# Side-chain replacements in a minibinder against sigma factor SigM

Target, the ECF RNA polymerase sigma factor SigM from Actinomycetes: MTERIDSALGERTDAELLAAHAAGEPTAFATLIHRHQEHLWLTARRTSYTPEDASDALQEALLSAHRTAGSFRADAAVRSWLHKIVVNACLDRIRRNKARPSVPLSENESHEPVSPRDRISESETSILVRQALMTLPPDQRAAVVVVDMEGYSVADAAALLGVPTGTVKSRCARGRLKLSTQLAYLKDAGNRI

Starting design, a 63-residue minibinder: MSEKEKRKEKIKELKKALDEMEEDMKEILKELKEEGDYDAAEKIKEIYQNKKFLFKILIDPLE

The two are predicted to dock like this:
């Protein structure tokens, strides 16, 4: 019974890890990032057009977070702060790539292994959702990802994205409409249940 | 009972099942991360989030 409380108290919070990093502890930042790695990567992958762009944006974001940890304000959750840095890095890269386009599509295809058929059905849903997200304008995609997939309130998403709440609401509404139209065929395909 | 009411009840049951699944997935994710299996944690989180998202936009868009 009491062992659960002792175990929970033995782990440092996100805020404690970030403060330890800012104070010079060599492993604290890595510990913090490993704790958040799965959702930060998913955010980057859903926002970016290619896995290479997602990886580059995430790397830039983590370097920025590493450098600016001392400026973190305790009135916000560390998770939300990291998430904001990642999303903004992804959007900044999209804007830069529009100005100086590259040809990443062939490299993206060469870096993704093909799974066996039984495992393809699991990754197939993820691929379809990701492909549909890529049809959205980047600002609508970011809003849908943050609100509808990652569960942020409209108010928290507005703060994260640096736009008014009305803008988040309209981006989500337009993005959802496009996605529900594009993905409506899954209702028919999944109706085997 | 109308077919519309039967459908609404089924949707309510699915929402409850998704909430229960979310709590189980949080426990599994915690265990996987404690074991250092971040790749499995990422995959399981993605599967859950995609299913919850598809339910939201295709089945119950008012949520």
């Amino acid at each position: 019974m009491t062992e659960r409380i002792d175990s929970a108290l033995g782990e440092r919070t996100d805020a404690e890890l970030l403060a330890a990093h800012a104070a010079g502890e060599p492993t604290a930042f890595a510990t913090l990032i490993h704790r958040h790695q799965e959702h930060l990567w998913l955010t980057a992958r859903r926002t970016s057009y290619t896995p290479e762009d997602a990886s580059d944006a995430l790397q830039e974001a983590l370097l920025s977070a590493h450098r600016t940890a001392g400026s973190f304000r305790a009135d916000a959750a560390v998770r939300s702060w990291l998430h904001k840095i990642v999303v903004n890095a992804c959007l900044d890269r999209i804007r830069r790539n529009k100005a100086r386009p590259s040809v990443p599509l062939s490299e993206n295809e060469s870096h993704e292994p093909v799974s066996p058929r039984d495992r393809i059905s699991e990754s197939e849903t993820s691929i379809l959702v990701r492909q549909a997200l890529m049809t959205l304008p980047p600002d609508q995609r970011a809003a849908v990802v943050v609100v509808d997939m990652e569960g942020y309130s409209v108010a928290d998403a507005a703060a994260l994205l640096g736009v008014p709440t009305g803008t988040v609401k309209s981006r989500c509404a337009r993005g959802r409409l496009k996605l529900s139209t594009q993905l409506a065929y899954l209702k028919d395909a999944g109706n085997r249940i | 009972m109308s077919e519309k009411e039967k459908r609404k009840e089924k949707i309510k049951e699915l929402k409850k099942a998704l909430d229960e699944m979310e709590e189980d997935m949080k426990e599994i994710l915690k265990e996987l991360k404690e074991e250092g299996d971040y790749d499995a944690a990422e995959k399981i989180k993605e599967i859950y989030q995609n299913k919850k998202f598809l339910f939201k936009i295709l089945i119950d868009p008012l949520e």

The site is mostly helical. It includes a target stretch from His34 to Arg46, a nonpolar patch around Val129, Met149 and Leu179, and nearby charged residues such as Asp148 and Arg176. The starting binder lies against it mainly through its second helix.

All structures and binding outcomes here are computed, not measured. Each candidate is built on and compared with the incumbent, the best design up to that point.

## Candidate 1: p.Lys45Leu

Following p.Lys45Leu, the complex shows greatly improved predicted binding. Binder Lys45, in the second helix, packs against target Glu38, His39 and Leu42 and forms a salt bridge with Glu38, but also lies near the like-charged target Arg79. Leucine keeps the packing without the charge, and binder Gln49 gains a hydrogen bond to target Glu150. A nonpolar fit with no repulsion is apparently worth more than the salt bridge. This candidate becomes the incumbent.

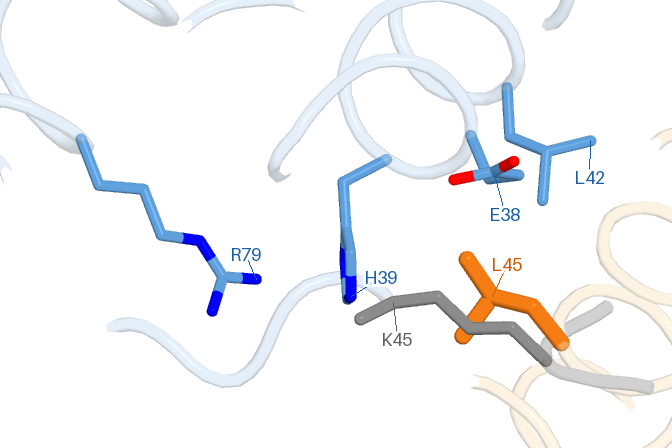
Binder p.Lys45Leu, with the old side chain in gray, the new one in orange, and target Glu38, His39, Leu42 and Arg79 in blue. Only one of the repeated predictions is pictured each time, with dashes for its possible hydrogen bonds; the text follows the consensus of the predictions, so the two can differ.

## Candidate 2: p.Leu29Tyr/p.Asn50Asp/p.Phe53Leu/p.Ile57Val

For this variant, the interface is predicted to bind better. In the binder's first helix, Tyr29 packs against and hydrogen-bonds to target Glu38, where leucine had no steady contact. Binder Asp50 keeps asparagine's contacts with target Ser126 and Val129 and adds a salt bridge to target Arg46.

Binder Leu53 gives up phenylalanine's packing on target Val129, Val144 and Asp148, keeps Met149 and Leu179, and reaches Leu133. Binder Val57 stays against target Arg176 and Leu179, trading packing on Ser180 for a hydrogen bond through its own backbone. No single replacement can take the credit, and all four pass into the new incumbent.

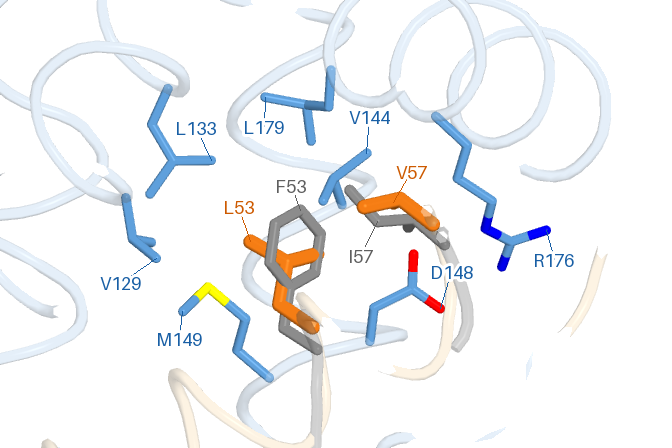
Binder p.Phe53Leu/p.Ile57Val among target Val129, Leu133, Val144, Asp148, Met149, Arg176 and Leu179.

## Candidate 3: p.Leu54Ile

Following p.Leu54Ile, the target is expected to be bound about as well as by the incumbent. Both isomers pack against target Val129, which seems indifferent to where the side chain branches. Target Ser180 loses its hydrogen bond to binder Val57 but gains packing from binder Leu58. Leu54 stays.

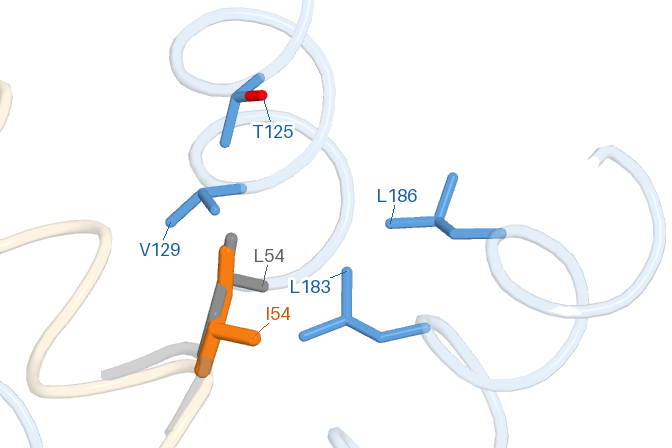
Binder p.Leu54Ile near target Thr125, Val129, Leu183 and Leu186.

## Candidate 4: p.Ala41Phe/p.Leu53Ile/p.Leu54Met/p.Leu62Ile

Against the target, this form is predicted to perform far worse than the incumbent. The complex cannot be modelled with confidence, so only the old contacts are known. Binder Ala41 grazes target Glu38, binder Leu53 and Leu54 rest on the nonpolar patch, and binder Leu62 has no steady partner. A phenyl ring at 41 might crowd the interface, but the cause is unresolved. The incumbent stands.

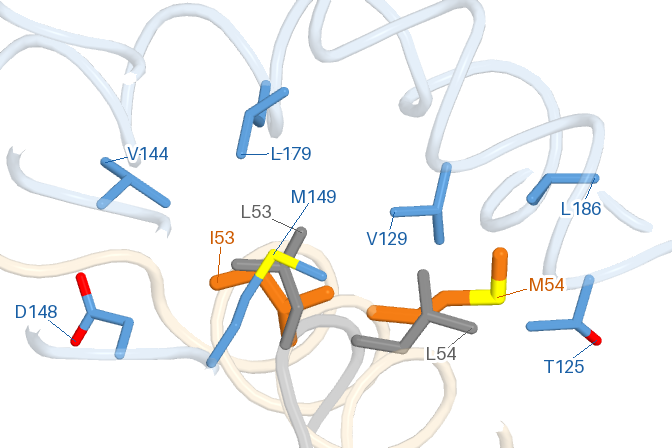
Binder p.Leu53Ile/p.Leu54Met with target Val129, Val144, Met149, Leu179 and Leu186.

## Candidate 5: p.Tyr38His/p.Gln49Gly/p.Lys52Leu/p.Leu54Ile

In this variant, the predicted bond with the target is far weaker than in the incumbent, and no reliable binding arrangement emerges. In the incumbent, binder Tyr38 hydrogen-bonds to target His34, Gln49 to target Arg46, Glu150 and the Met149 backbone, and Lys52 to that same backbone. Glycine and leucine cannot form such side-chain bonds, and glycine also tends to destabilize helices. These are likelier causes than Ile54, which is tolerated alone. Nothing is kept.

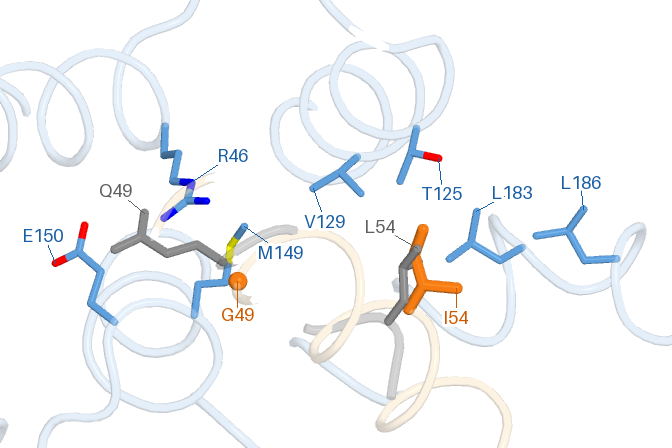
Binder p.Gln49Gly/p.Leu54Ile with target Arg46, Val129, Met149 and Glu150.

## Candidate 6: p.Lys56Arg

Following p.Lys56Arg, the complex shows essentially unchanged predicted binding. Binder Lys56 packs against target Arg176 despite their shared charge. Arginine adds packing and a salt bridge with target Asp148 but remains close to Arg176, where continued repulsion may limit any benefit. Lys56 is retained.

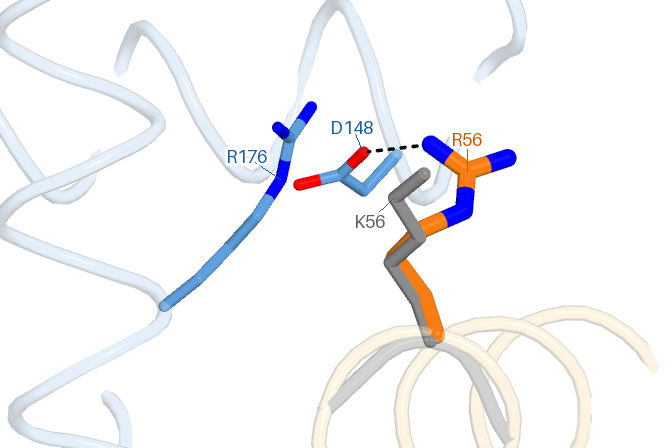
Binder p.Lys56Arg beside target Asp148 and Arg176.

## Candidate 7: p.Leu45Phe

For the p.Leu45Phe variant, the interface is predicted to bind worse. The ring keeps leucine's contacts with target His39 and Leu42 but not with Glu38, and binder Gln49 loses its hydrogen bond to target Glu150. Being nonpolar seems insufficient here, as the larger, flat side chain probably fits less well. Leu45 stays.

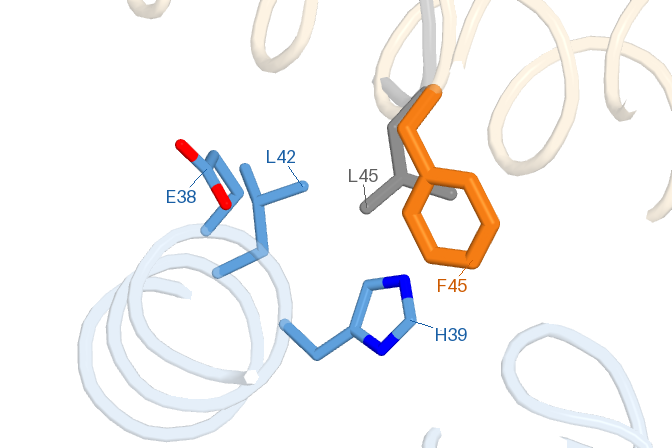
Binder p.Leu45Phe with target Glu38, His39 and Leu42.

## Candidate 8: p.Leu45Ser

Following p.Leu45Ser, the target is expected to be bound far worse than by the incumbent. Small, polar serine makes no steady contact where leucine covers target Glu38, His39 and Leu42. The binder's first helix also loosens, with Tyr29 leaving target Glu38 and Lys33 losing a hydrogen bond to the target His34 backbone. Leucine appears to seat this whole end of the interface, and it is kept.

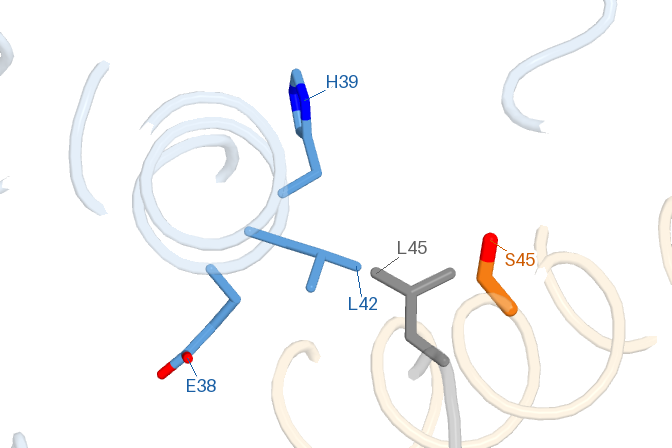
Binder p.Leu45Ser facing target Glu38, His39 and Leu42.

## Candidate 9: p.Tyr38His

Against the target, the p.Tyr38His form is predicted to perform on a par with the incumbent. Binder Tyr38 packs against and hydrogen-bonds to target His34, whereas histidine bonds to target Gln37 and Glu38. One set of polar contacts apparently substitutes for the other, so this replacement alone does not account for candidate 5. Tyr38 remains.

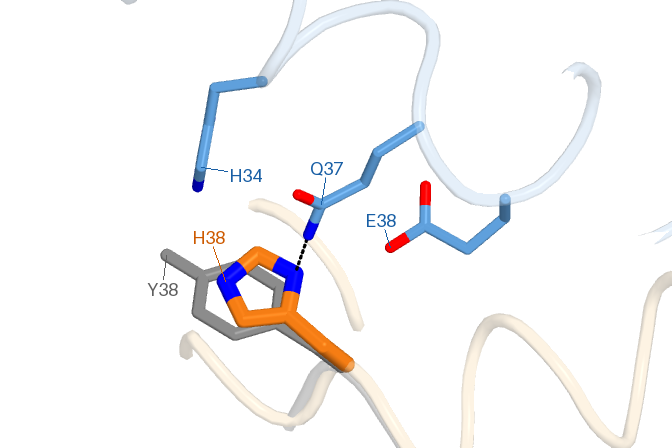
Binder p.Tyr38His with target His34, Gln37 and Glu38.

## Candidate 10: p.Ile47Thr

In the p.Ile47Thr variant, the predicted bond with the target is about as strong as in the incumbent. Although position 47 lies on the binder's second helix, neither residue steadily touches the target, which probably explains why the added polarity matters little. Ile47 stays.

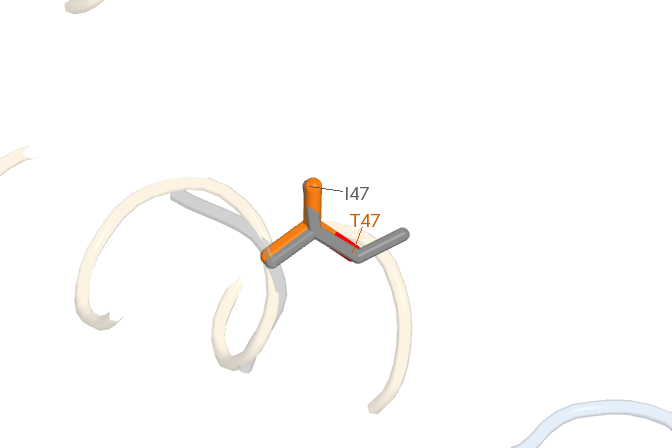
Binder p.Ile47Thr, with no target residue near enough to draw.

## Candidate 11: p.Glu42Ala/p.Ile47Ser/p.Gln49Gly/p.Val57Ile

Following these replacements, the complex shows impaired predicted binding. Binder Ala42 still touches target Glu38 but loses glutamate's packing on target Trp41 and Leu42 and its hydrogen bond to Trp41. Binder Gly49 only brushes target Arg46 and Met149, with glutamine's hydrogen bonds gone. Binder Ser47 grazes target Glu122, while Ile57 packs as it did before candidate 2. The shortened side chains at 42 and 49 are plausible causes, though neither is isolated. The incumbent is unchanged.

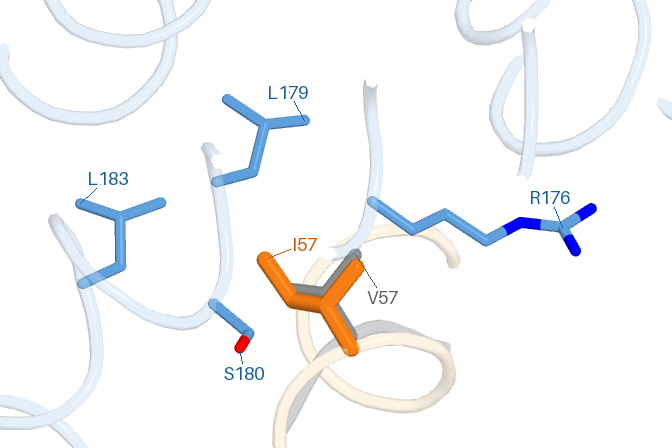
Binder p.Val57Ile with target Arg176, Leu179, Ser180 and Leu183.

## Candidate 12: p.Glu46Ser/p.Gln49Val/p.Lys56Arg/p.Val57Gln

For this variant, the interface is predicted to bind far worse, and the binder's placement is uncertain. Serine cannot reproduce binder Glu46's salt bridge to target Arg130, valine lacks Gln49's hydrogen-bonding amide, and Gln57 brings a polar group to a position that packs on target Leu179. Any of these could contribute, whereas Arg56 alone makes little difference. None is carried forward.

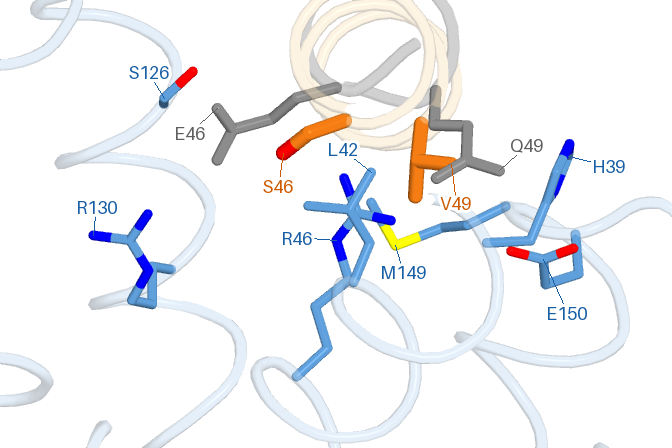
Binder p.Glu46Ser/p.Gln49Val, laid onto the earlier design's pose, with target Leu42, Arg46, Arg130, Met149 and Glu150.

## Candidate 13: p.Val57Tyr

Following p.Val57Tyr, the target is expected to be bound worse than by the incumbent. Tyrosine keeps valine's packing on target Arg176 and Leu179, extends to Val144 and Asp148, and hydrogen-bonds to Asp148 and Arg176. However, binder Leu53 loses its contacts with target Leu133 and Leu179. The ring seems to win its new contacts by displacing a neighbor from the nonpolar patch. Val57 stays.

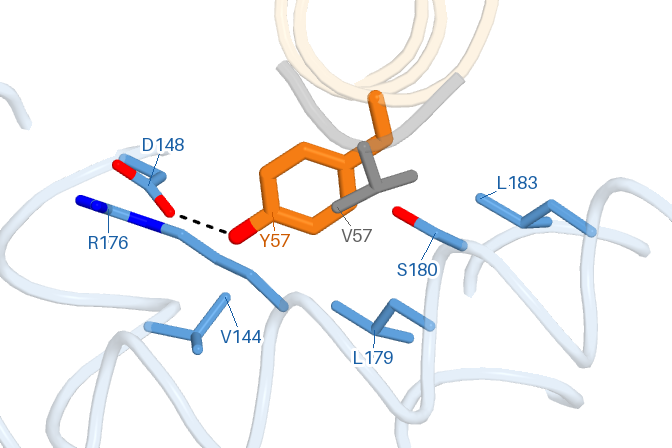
Binder p.Val57Tyr with target Val144, Asp148, Arg176 and Leu179.

## Candidate 14: p.Ile11Phe/p.Glu42Arg/p.Lys52Glu/p.Leu62Ile

Against the target, this form is predicted to perform worse than the incumbent. Binder Arg42 preserves glutamate's packing but not the hydrogen bond to target Trp41. Binder Glu52 loses lysine's bond to the target Met149 backbone and just reaches the like-charged target Asp148. Binder Phe11 makes no steady contact, and Ile62 merely skims target Arg176. The charge reversals are the likeliest causes, but their effects cannot be separated. The incumbent holds.

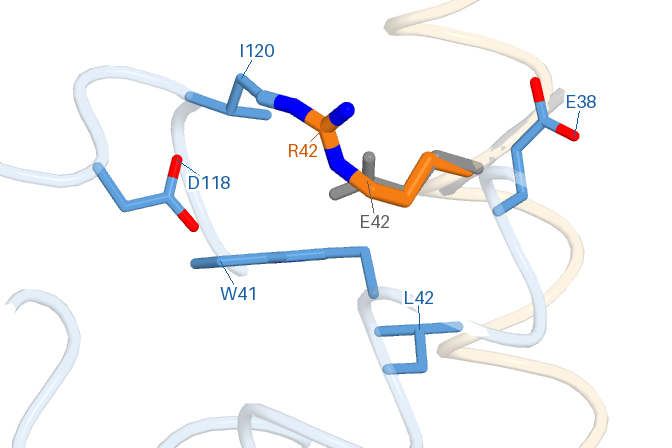
Binder p.Glu42Arg with target Glu38, Trp41, Leu42, Asp118 and Ile120.

## Candidate 15: p.Met21Leu

In the p.Met21Leu variant, the predicted bond with the target is about as strong as in the incumbent. Neither residue at this first-helix position has a steady target partner. Binder Tyr29 gains packing on target His39, and binder Lys56 on target Asp148, without evident benefit. Met21 is retained.

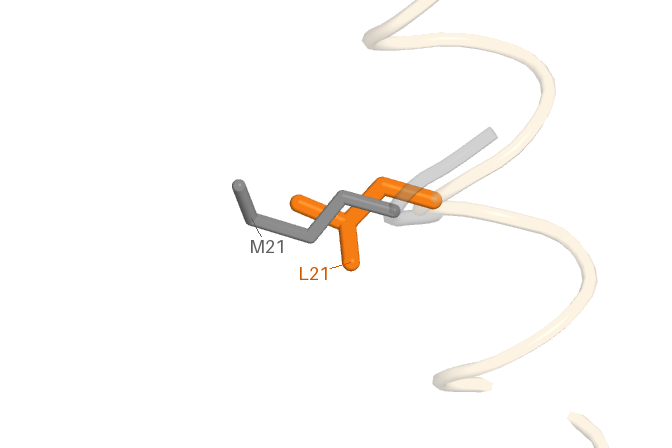
Binder p.Met21Leu, with no target residue within drawing range.

## Candidate 16: p.Leu53Ile/p.Leu54Val/p.Ile59Lys/p.Leu62Ile

Following these replacements, the complex shows impaired predicted binding. Binder Ile53 keeps target Met149 and Leu179 but exchanges Leu133 for Val129, Val144 and Asp148. Binder Val54 shifts from target Val129 to Leu186, and positions 59 and 62 remain without steady partners. The contacts do not clearly explain the decline, although isoleucine and valine both suit a helix less well than leucine. The incumbent stays.

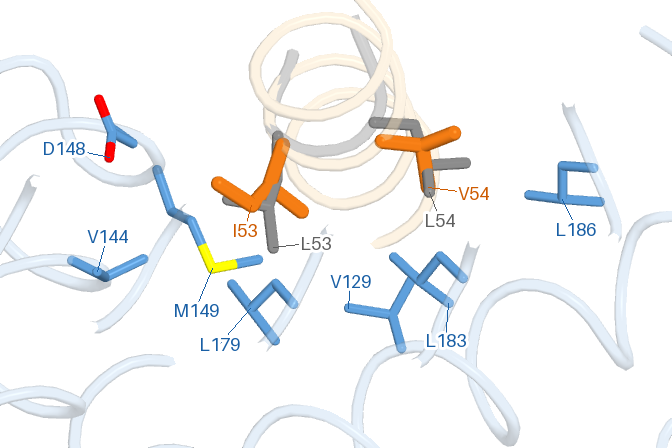
Binder p.Leu53Ile/p.Leu54Val with target Val129, Val144, Asp148, Met149, Leu179 and Leu186.

## Candidate 17: p.Tyr38Arg/p.Gln49Thr/p.Lys56Glu/p.Val57Arg

For this variant, the interface is predicted to bind far worse, with no dependable model of the complex. Binder Arg38 replaces the ring that rests on target His34, and Thr49 is probably too short for glutamine's hydrogen bonds. Binder Glu56 would lie near target Asp148, and Arg57 near target Arg176, so each risks repulsion. Their separate effects are unknown, and none is adopted.

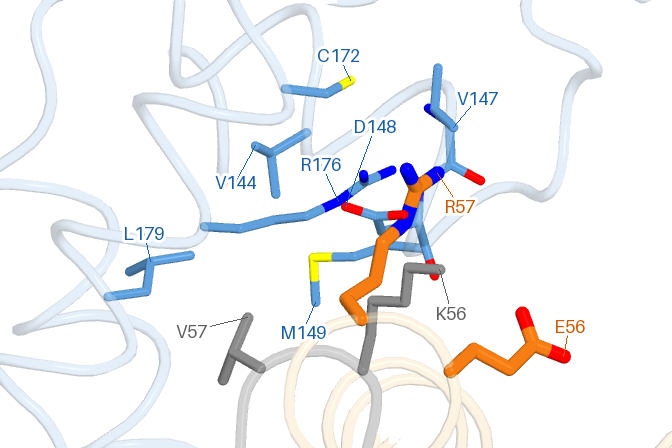
Binder p.Lys56Glu/p.Val57Arg, laid onto the earlier design's pose, with target Val144, Asp148, Arg176 and Leu179.

## The resulting design

The best design overall is candidate 2, carrying p.Leu29Tyr/p.Lys45Leu/p.Asn50Asp/p.Phe53Leu/p.Ile57Val. Its interface is modelled with confidence, and its predicted binding is far better than that of the starting design.

Final sequence: MSEKEKRKEKIKELKKALDEMEEDMKEIYKELKEEGDYDAAEKILEIYQDKKLLFKVLIDPLE

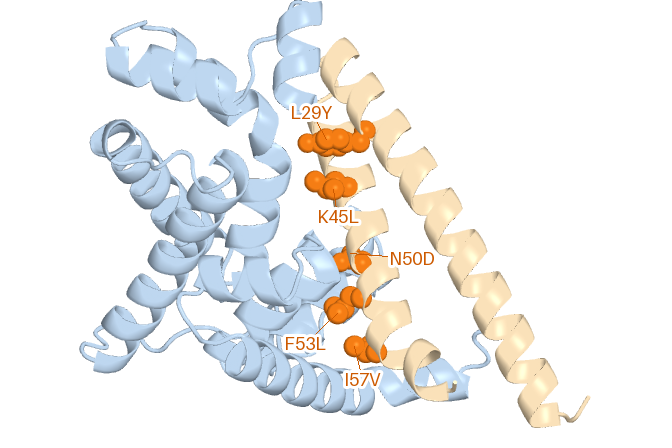
The whole final complex, with the target in pale blue, the binder in pale orange and the side chains that differ from the start as orange spheres.

## What SigM wants from a binder

The predictions most clearly favor a medium-sized aliphatic side chain at binder position 45, against target Glu38, His39 and Leu42. Leucine does better there than lysine, phenylalanine or serine. On the nonpolar patch, the favored design places Leu53 on target Leu133, Met149 and Leu179, Leu54 on Val129 (isoleucine serves equally), a compact Val57 on Leu179, and Leu58 on Leu183 and Leu186.

Around these, the predictions favor polar side chains that reach their partners. Binder Gln49 links target Arg46, Met149 and Glu150, and every candidate replacing it fares worse, though always alongside other changes. Also supported only in combination are binder Tyr29 at target Glu38, Glu42 at Trp41, Glu46 at Arg130, Asp50 at Arg46 and Lys52 at the Met149 backbone. The conservative replacements tried at binder positions 21, 38 and 56, and threonine at 47, make little predicted difference.

The predictions argue against charge, aromatic bulk or a tiny side chain at 45, and against tyrosine at 57. More tentatively, they disfavor shortening the polar side chains or reversing their charges. Extra contacts are no guarantee of better predicted binding, especially when they cost a neighboring residue its packing.